Fitting a nanobody to an Fe-S metabolism associated protein

The site considered here, on an Fe-S metabolism associated domain-containing protein from Verrucomicrobiota, is a largely helical surface where leucines and phenylalanines lie among aspartates and arginines. A binder must cover the nonpolar side chains while leaving nearby charges either solvated or paired. All structures and binding effects described below are computed, and none has been measured.

Target sequence: MNLDTRLQALTDDLAPIDDLQERLSLVVDRARRCPPLPAETRVDAHRVLGCISAVWLTAELRDGRLHFHADADSPLVRGLVVFLADFFNDRPPAEIAASETDPLAALDLLKNLSPTRRNGLTAVRQRIRALALALA

Starting nanobody: QVQLQESGGGLVQAGGSLRLSCAASGFTFYIISVGWYRQAPGKEREFVAAIIYSGKANYADSVKGRFTISRDNAKNTVYLQMNSLKPEDTAVYYCAAKEFRGFNSETYWGQGTQVTVSS

Modelled complex:
């Protein structure tokens, strides 16, 4: 399923949930069921620059497709970065690098966040593109 | 695999009440919506009621004021309280649930439970 099709599927699924706080709660609750990054991988080399709270992002290439794994200290930020990473997973680096999509923005998940949190999440999105370019 | 088990159907006289249950199991992620649909013989399956993640409920016009959908998250169970039943409510009632898996979410259906309202 390419990234455009993934965005449409998410848009359709979340359409009945039009309240921002309900969407955020769902994304945060989803992330709680995802495994955290191992402590040995929560190192400065994996930190995303531009985030005030700690955010880690790793990427690996398997069978020509990228696999991101994200974590963060704040439950809200963790929910958003895990969701963002999962959106791009299992796609070729060239597709990810060419995409201009910010699924957090497109699904209204950034609306009413503080400017600091929006800037940090934008930095994570930019880091995903950079990793995809480097591995293409 | 998500599995839905319906119960509570049966035979009831017009004006009576029944409570349907839909118990969900086998999901990995949160269920974003659970709904009830019904199908009378020779007719298309039609929407009855749904409850979403937040607890907000929606109803078909034909059942508003008579039916109430509710959720017990501790039991992973959704209920349909059906009051003031009419012969026109006679159908097989199906539970349907959508699991939020991200972009590859799927809808799962129960086996159906018969509701028969005698005049």

Numbering runs sequentially along each chain, without an antibody scheme. Every substitution is in the binder, and each variant is compared with the parent sequence, meaning the best design so far.

The pair p.Ile32Tyr in CDR1 and p.Tyr53Trp in CDR2 ranks lower than the start. Both original residues touch target Leu26, and Ile32 also meets target Asp13. The larger rings may crowd this surface, but the variant cannot be placed reliably.

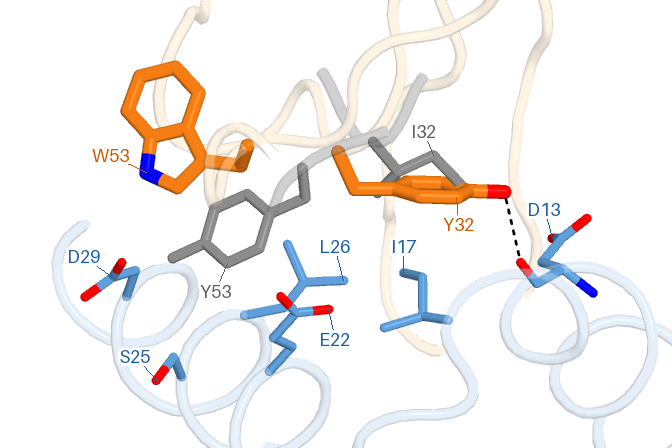
Substitutions p.Ile32Tyr and p.Tyr53Trp, with old side chains gray, new ones orange, and target residues including Asp13 and Leu26 blue. The close-ups each come from a single predicted structure, whose polar contacts are dashed; the text goes by what most predictions agree on, which may be fewer bonds.

In CDR3, p.Arg101Glu with p.Gly102Gln is predicted to be very harmful. Both old residues only graze target Arg30, with Gly102 also near target Leu10 and Asp13. No dependable complex emerges, so charge reversal and loss of glycine's flexibility both remain possible causes.

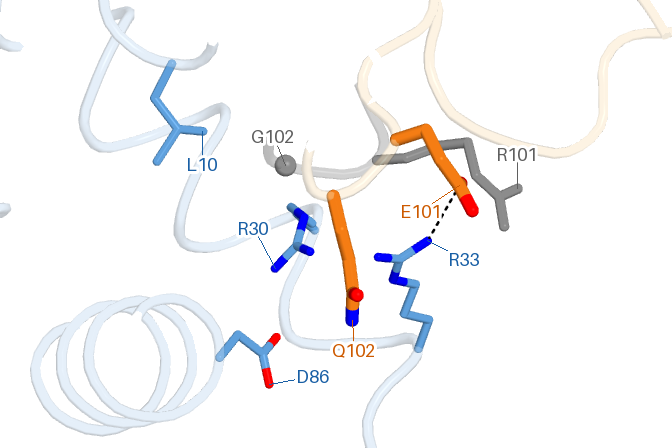
Substitutions p.Arg101Glu and p.Gly102Gln near target Leu10, Arg30, Arg33 and Asp86.

The CDR2 substitution p.Ser54Gly ranks far higher and gives the new parent sequence. Serine and glycine alike only brush target Glu22, so contacts do not explain the gain. Glycine may let the loop adopt a more favorable backbone shape.

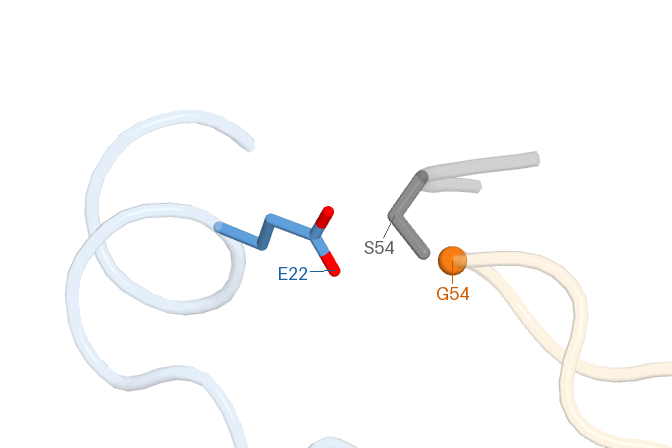
Substitution p.Ser54Gly beside target Glu22.

Combining p.Phe29Glu in CDR1 with p.Phe100Trp in CDR3 is predicted to be harmless but no improvement, and is not kept. Position 29 gives up its packing against target Arg30 and Arg33. Tryptophan retains phenylalanine's contacts with target Leu10, Leu14, Leu26, Val27 and Arg30, adding Asp13, Phe83 and a backbone hydrogen bond to Arg30. Gains and losses may cancel.

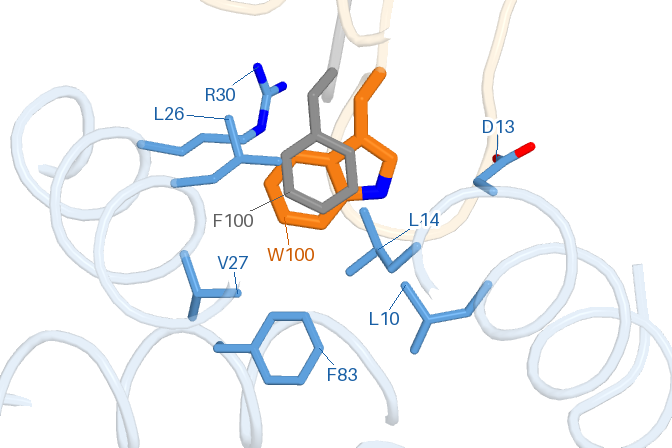
Substitution p.Phe100Trp among target Leu10, Leu14, Leu26, Arg30 and Phe83.

With p.Tyr53Asn and p.Gly102Asp, the design ranks far lower. The modelled placement becomes uncertain. Plausibly, asparagine cannot replace a ring lying against target Ile17, Glu22 and Leu26, or the new aspartate is repelled by target Asp13.

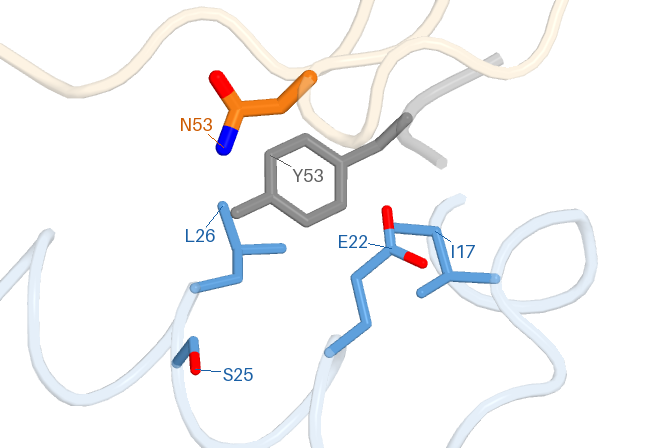
Substitution p.Tyr53Asn near target Ile17, Glu22 and Leu26.

The pair p.Phe29Tyr and p.Ser105Tyr is expected to hurt greatly. In the parent sequence, Phe29 rests against target Arg30 and Arg33, while Ser105 in CDR3 hydrogen bonds to target Asp13. Tyrosine may be too long to replace that serine, though there is no trustworthy pose to check.

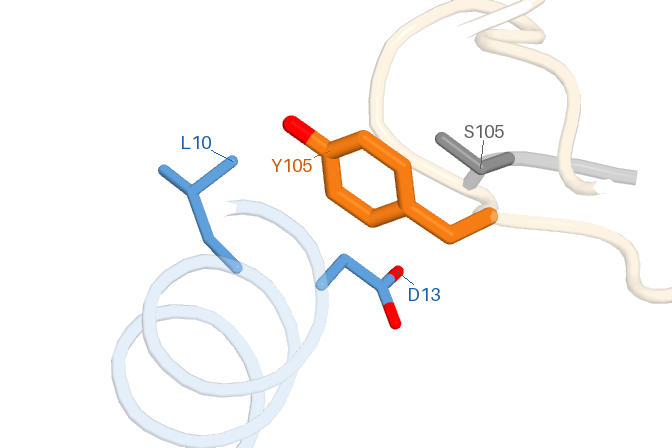
Substitution p.Ser105Tyr near target Leu10 and Asp13.

On its own, p.Lys98His in CDR3 ranks lower. Lysine lies against target Asp13 and forms a salt bridge with it, whereas histidine offers only a hydrogen bond. Histidine is shorter and mostly neutral, which suggests that reach and positive charge matter here.

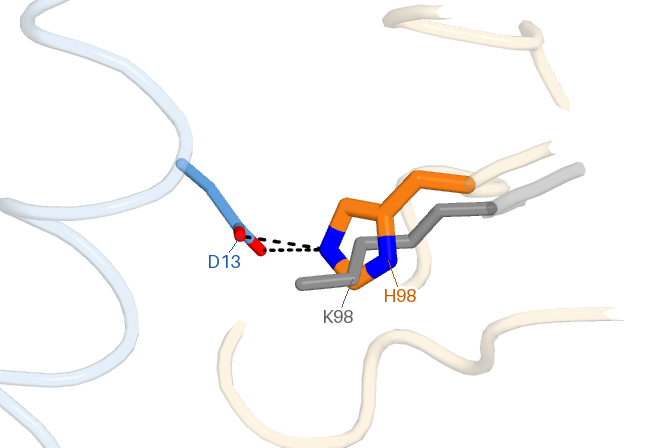
Substitution p.Lys98His facing target Asp13.

Together, p.Ile52Val in CDR2 and p.Phe103Met in CDR3 are predicted to be harmful. Valine preserves the contact with target Pro16. Methionine keeps target Arg6, Leu10 and Phe87, trading Met1 for Phe83 and Asp86. Elsewhere, contacts are both gained and lost, with binder Phe100 leaving target Leu14. A flexible chain may fill the site less well than a ring, but neither substitution is isolated.

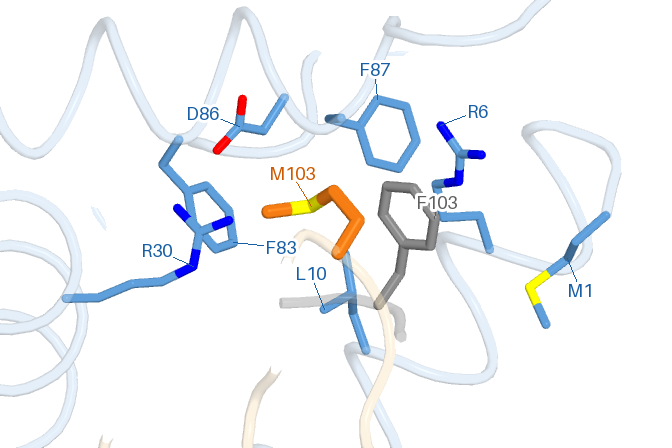
Substitution p.Phe103Met among target Met1, Arg6, Leu10 and Phe87.

A variant carrying p.Ile32Arg and p.Gly102Gln ranks far lower. It puts a charge where isoleucine meets target Asp13 and Leu26, and yields no reliable pose. Every replacement of Gly102 so far shares this result, hinting at limited room, although each comes with a second substitution.

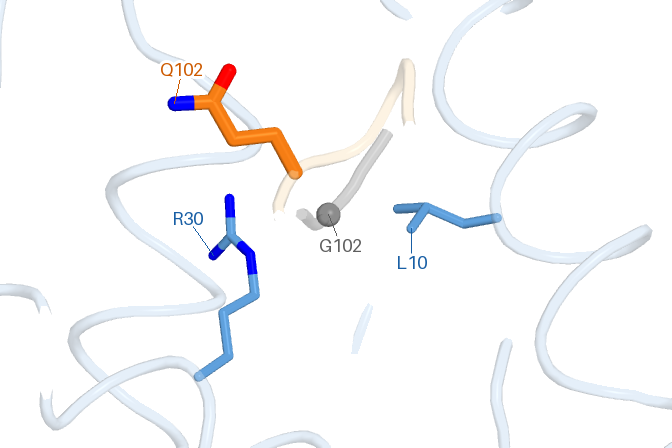
Substitution p.Gly102Gln near target Leu10 and Arg30.

The combination of p.Tyr30Leu in CDR1 and p.Lys98Arg is expected to help, and both enter the parent sequence. Leucine keeps tyrosine's contacts with target Leu26 and Asp29, and arginine keeps the packing and salt bridge with target Asp13. Arginine's broad guanidinium group may pair better with the carboxylate, but the unchanged partners leave the credit unassigned.

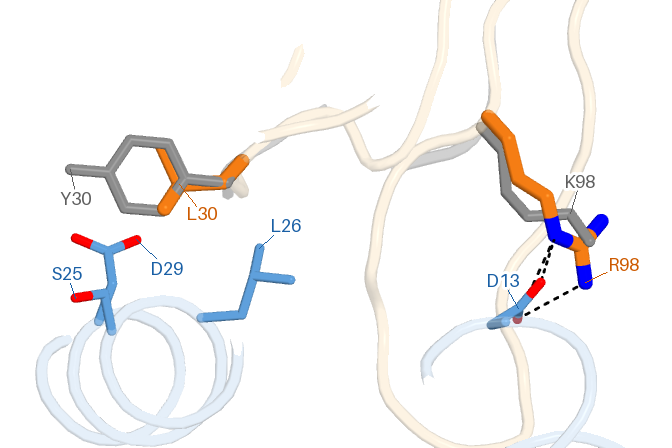
Substitutions p.Tyr30Leu and p.Lys98Arg with target Asp13, Leu26 and Asp29.

Pairing p.Ile52Ser with p.Glu106Pro is predicted to be very harmful. The small, polar serine loses isoleucine's contact with target Pro16. Position 106 has no persistent target contact in either form, so any effect of proline probably comes through the shape of CDR3.

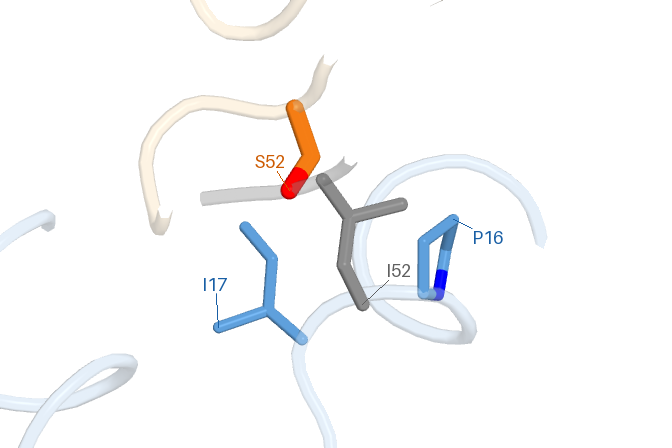
Substitution p.Ile52Ser near target Pro16 and Ile17.

With p.Leu30Ile and p.Phe100Thr, the design ranks far lower. Position 30 still touches target Leu26 and Asp29. Threonine hydrogen bonds to target Asp13 but abandons the ring's packing against Leu10, Leu14, Leu26 and Arg30. Uncovering that largely nonpolar patch is the likelier cost.

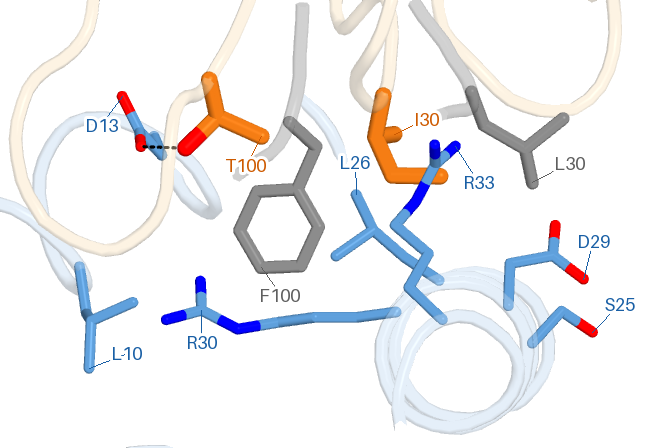
Substitutions p.Leu30Ile and p.Phe100Thr with target Leu10, Asp13, Leu26 and Arg30.

The substitutions p.Tyr53Asp and p.Phe103Tyr together are expected to hurt severely. Position 53 loses its packing against target Glu22 and Leu26. Phe103 covers target Met1, Arg6, Leu10, Asp86 and Phe87, whereas tyrosine only skims Arg6, Asp86 and Asn89. The whole binder shifts, perhaps because both replacements bring polar groups to nonpolar surfaces.

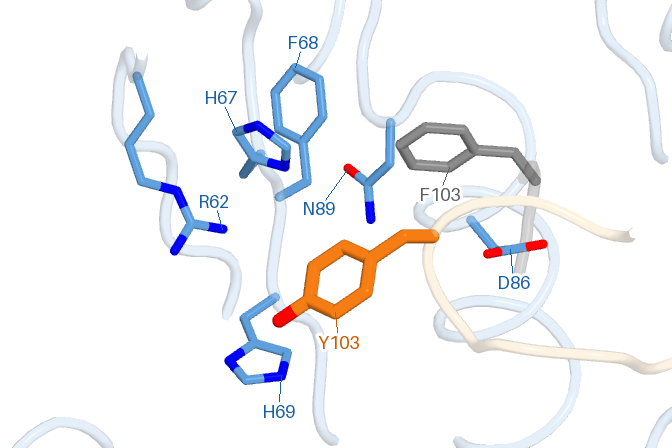
Substitution p.Phe103Tyr, with the old binder overlaid on the new pose, near target Phe68, Asp86 and Asn89.

Taken alone, p.Arg98Asn ranks far lower. Short, neutral asparagine scarcely reaches target Asp13, and the salt bridge disappears. Like the histidine variant, this points to a need for a long cation.

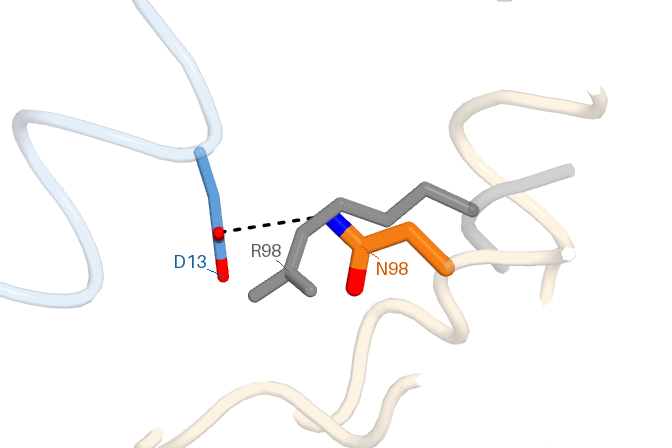
Substitution p.Arg98Asn facing target Asp13.

Within CDR1, p.Phe29Tyr plus p.Ile32Phe is predicted to be very harmful. Position 29 loosens its hold on target Arg30 and Arg33. Phe32 touches target Asp13 as isoleucine does, but binder Arg98 loses its packing there, which may reflect crowding by the new ring.

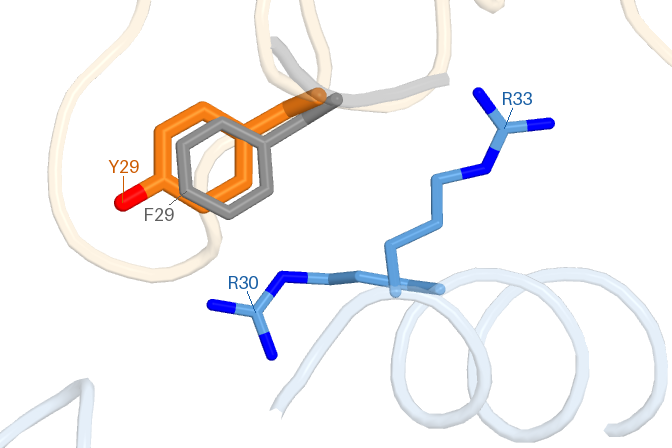
Substitution p.Phe29Tyr, with the old binder overlaid on the new pose, beside target Arg30 and Arg33.

A variant with p.Phe29Asp and p.Arg98Asn ranks far lower. Aspartate loses target Arg33 but forms a salt bridge with target Arg30, while asparagine again gives up the bridge to target Asp13. The new ion pair apparently cannot replace the old one.

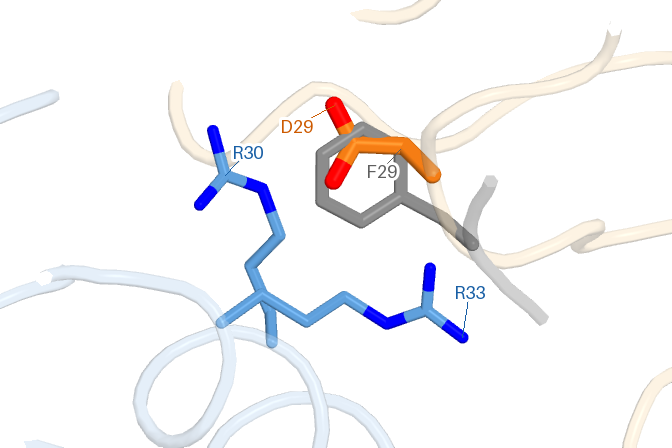
Substitution p.Phe29Asp beside target Arg30 and Arg33.

Combining p.Arg98Lys with p.Phe100Trp is expected to hurt. Lysine keeps the salt bridge to target Asp13 without arginine's packing, and tryptophan adds target Asp13 and Phe83 to the ring's partners. As in the earlier variant with Trp100, binder Thr28 loses its backbone hydrogen bond to target Arg33, so the larger ring may displace CDR1.

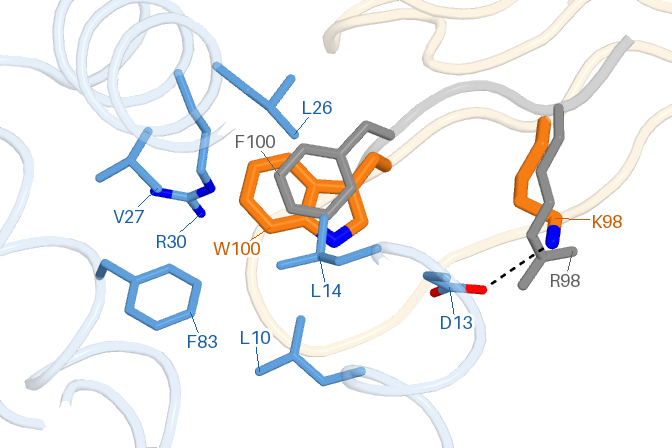
Substitutions p.Arg98Lys and p.Phe100Trp with target Asp13, Leu14, Leu26 and Phe83.

The CDR1 pair p.Leu30Pro and p.Ser33Ile ranks higher and is carried forward. Proline keeps target Leu26 and Asp29 and adds Arg30 and Arg33. Binder Phe100 gains target Phe83, and binder Arg101 gains a backbone hydrogen bond to target Arg30. Proline may hold the loop in a suitable shape, though binder position 33, without lasting target contact before or after, could contribute indirectly.

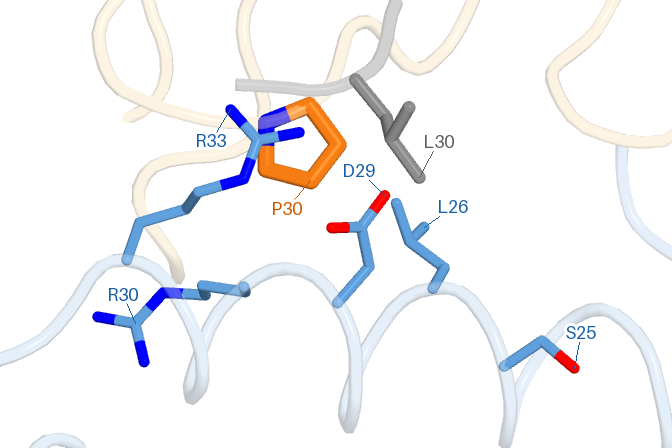
Substitution p.Leu30Pro against target Leu26, Asp29, Arg30 and Arg33.

This variant is the best overall and ranks far higher than the start, with a confidently predicted interface. Its net substitutions are p.Tyr30Pro, p.Ser33Ile, p.Ser54Gly and p.Lys98Arg.

Final sequence: QVQLQESGGGLVQAGGSLRLSCAASGFTFPIIIVGWYRQAPGKEREFVAAIIYGGKANYADSVKGRFTISRDNAKNTVYLQMNSLKPEDTAVYYCAAREFRGFNSETYWGQGTQVTVSS

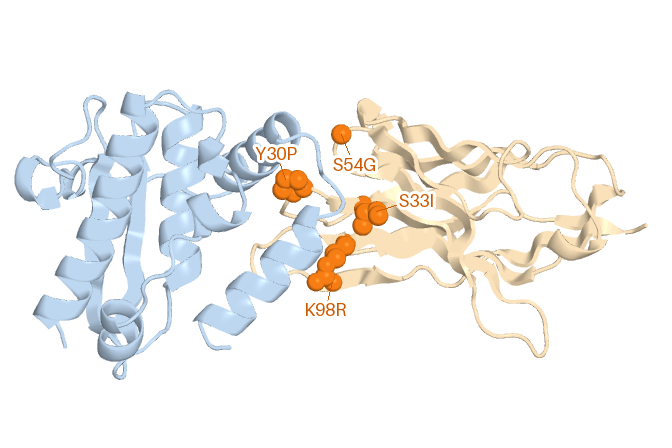
The final complex, with the target pale blue, the binder pale orange, and side chains that differ from the start as orange spheres.

For this target, the predictions favor an aromatic center beside a salt bridge. Binder Phe100 covers target Leu10, Leu14, Leu26, Val27 and Phe83, and binder Phe103 extends that cover to target Met1, Arg6 and Phe87. A long cation at binder position 98, arginine in the best design, pairs with target Asp13. Around them, binder Phe29 and Pro30 lie against target Arg30 and Arg33, binder Ile52 meets target Pro16 and Ile17, and binder Tyr53 covers target Leu26 while hydrogen bonding to Asp29. Binder Lys56 also pairs with target Asp18, although no variant tests it.

The predictions also favor glycine at binder position 54 and argue clearly against neutral replacements at 98. More tentatively, since the evidence comes from paired substitutions, they discourage larger side chains at 32, replacement of Gly102, and smaller or more polar residues at 52, 53, 100 and 103.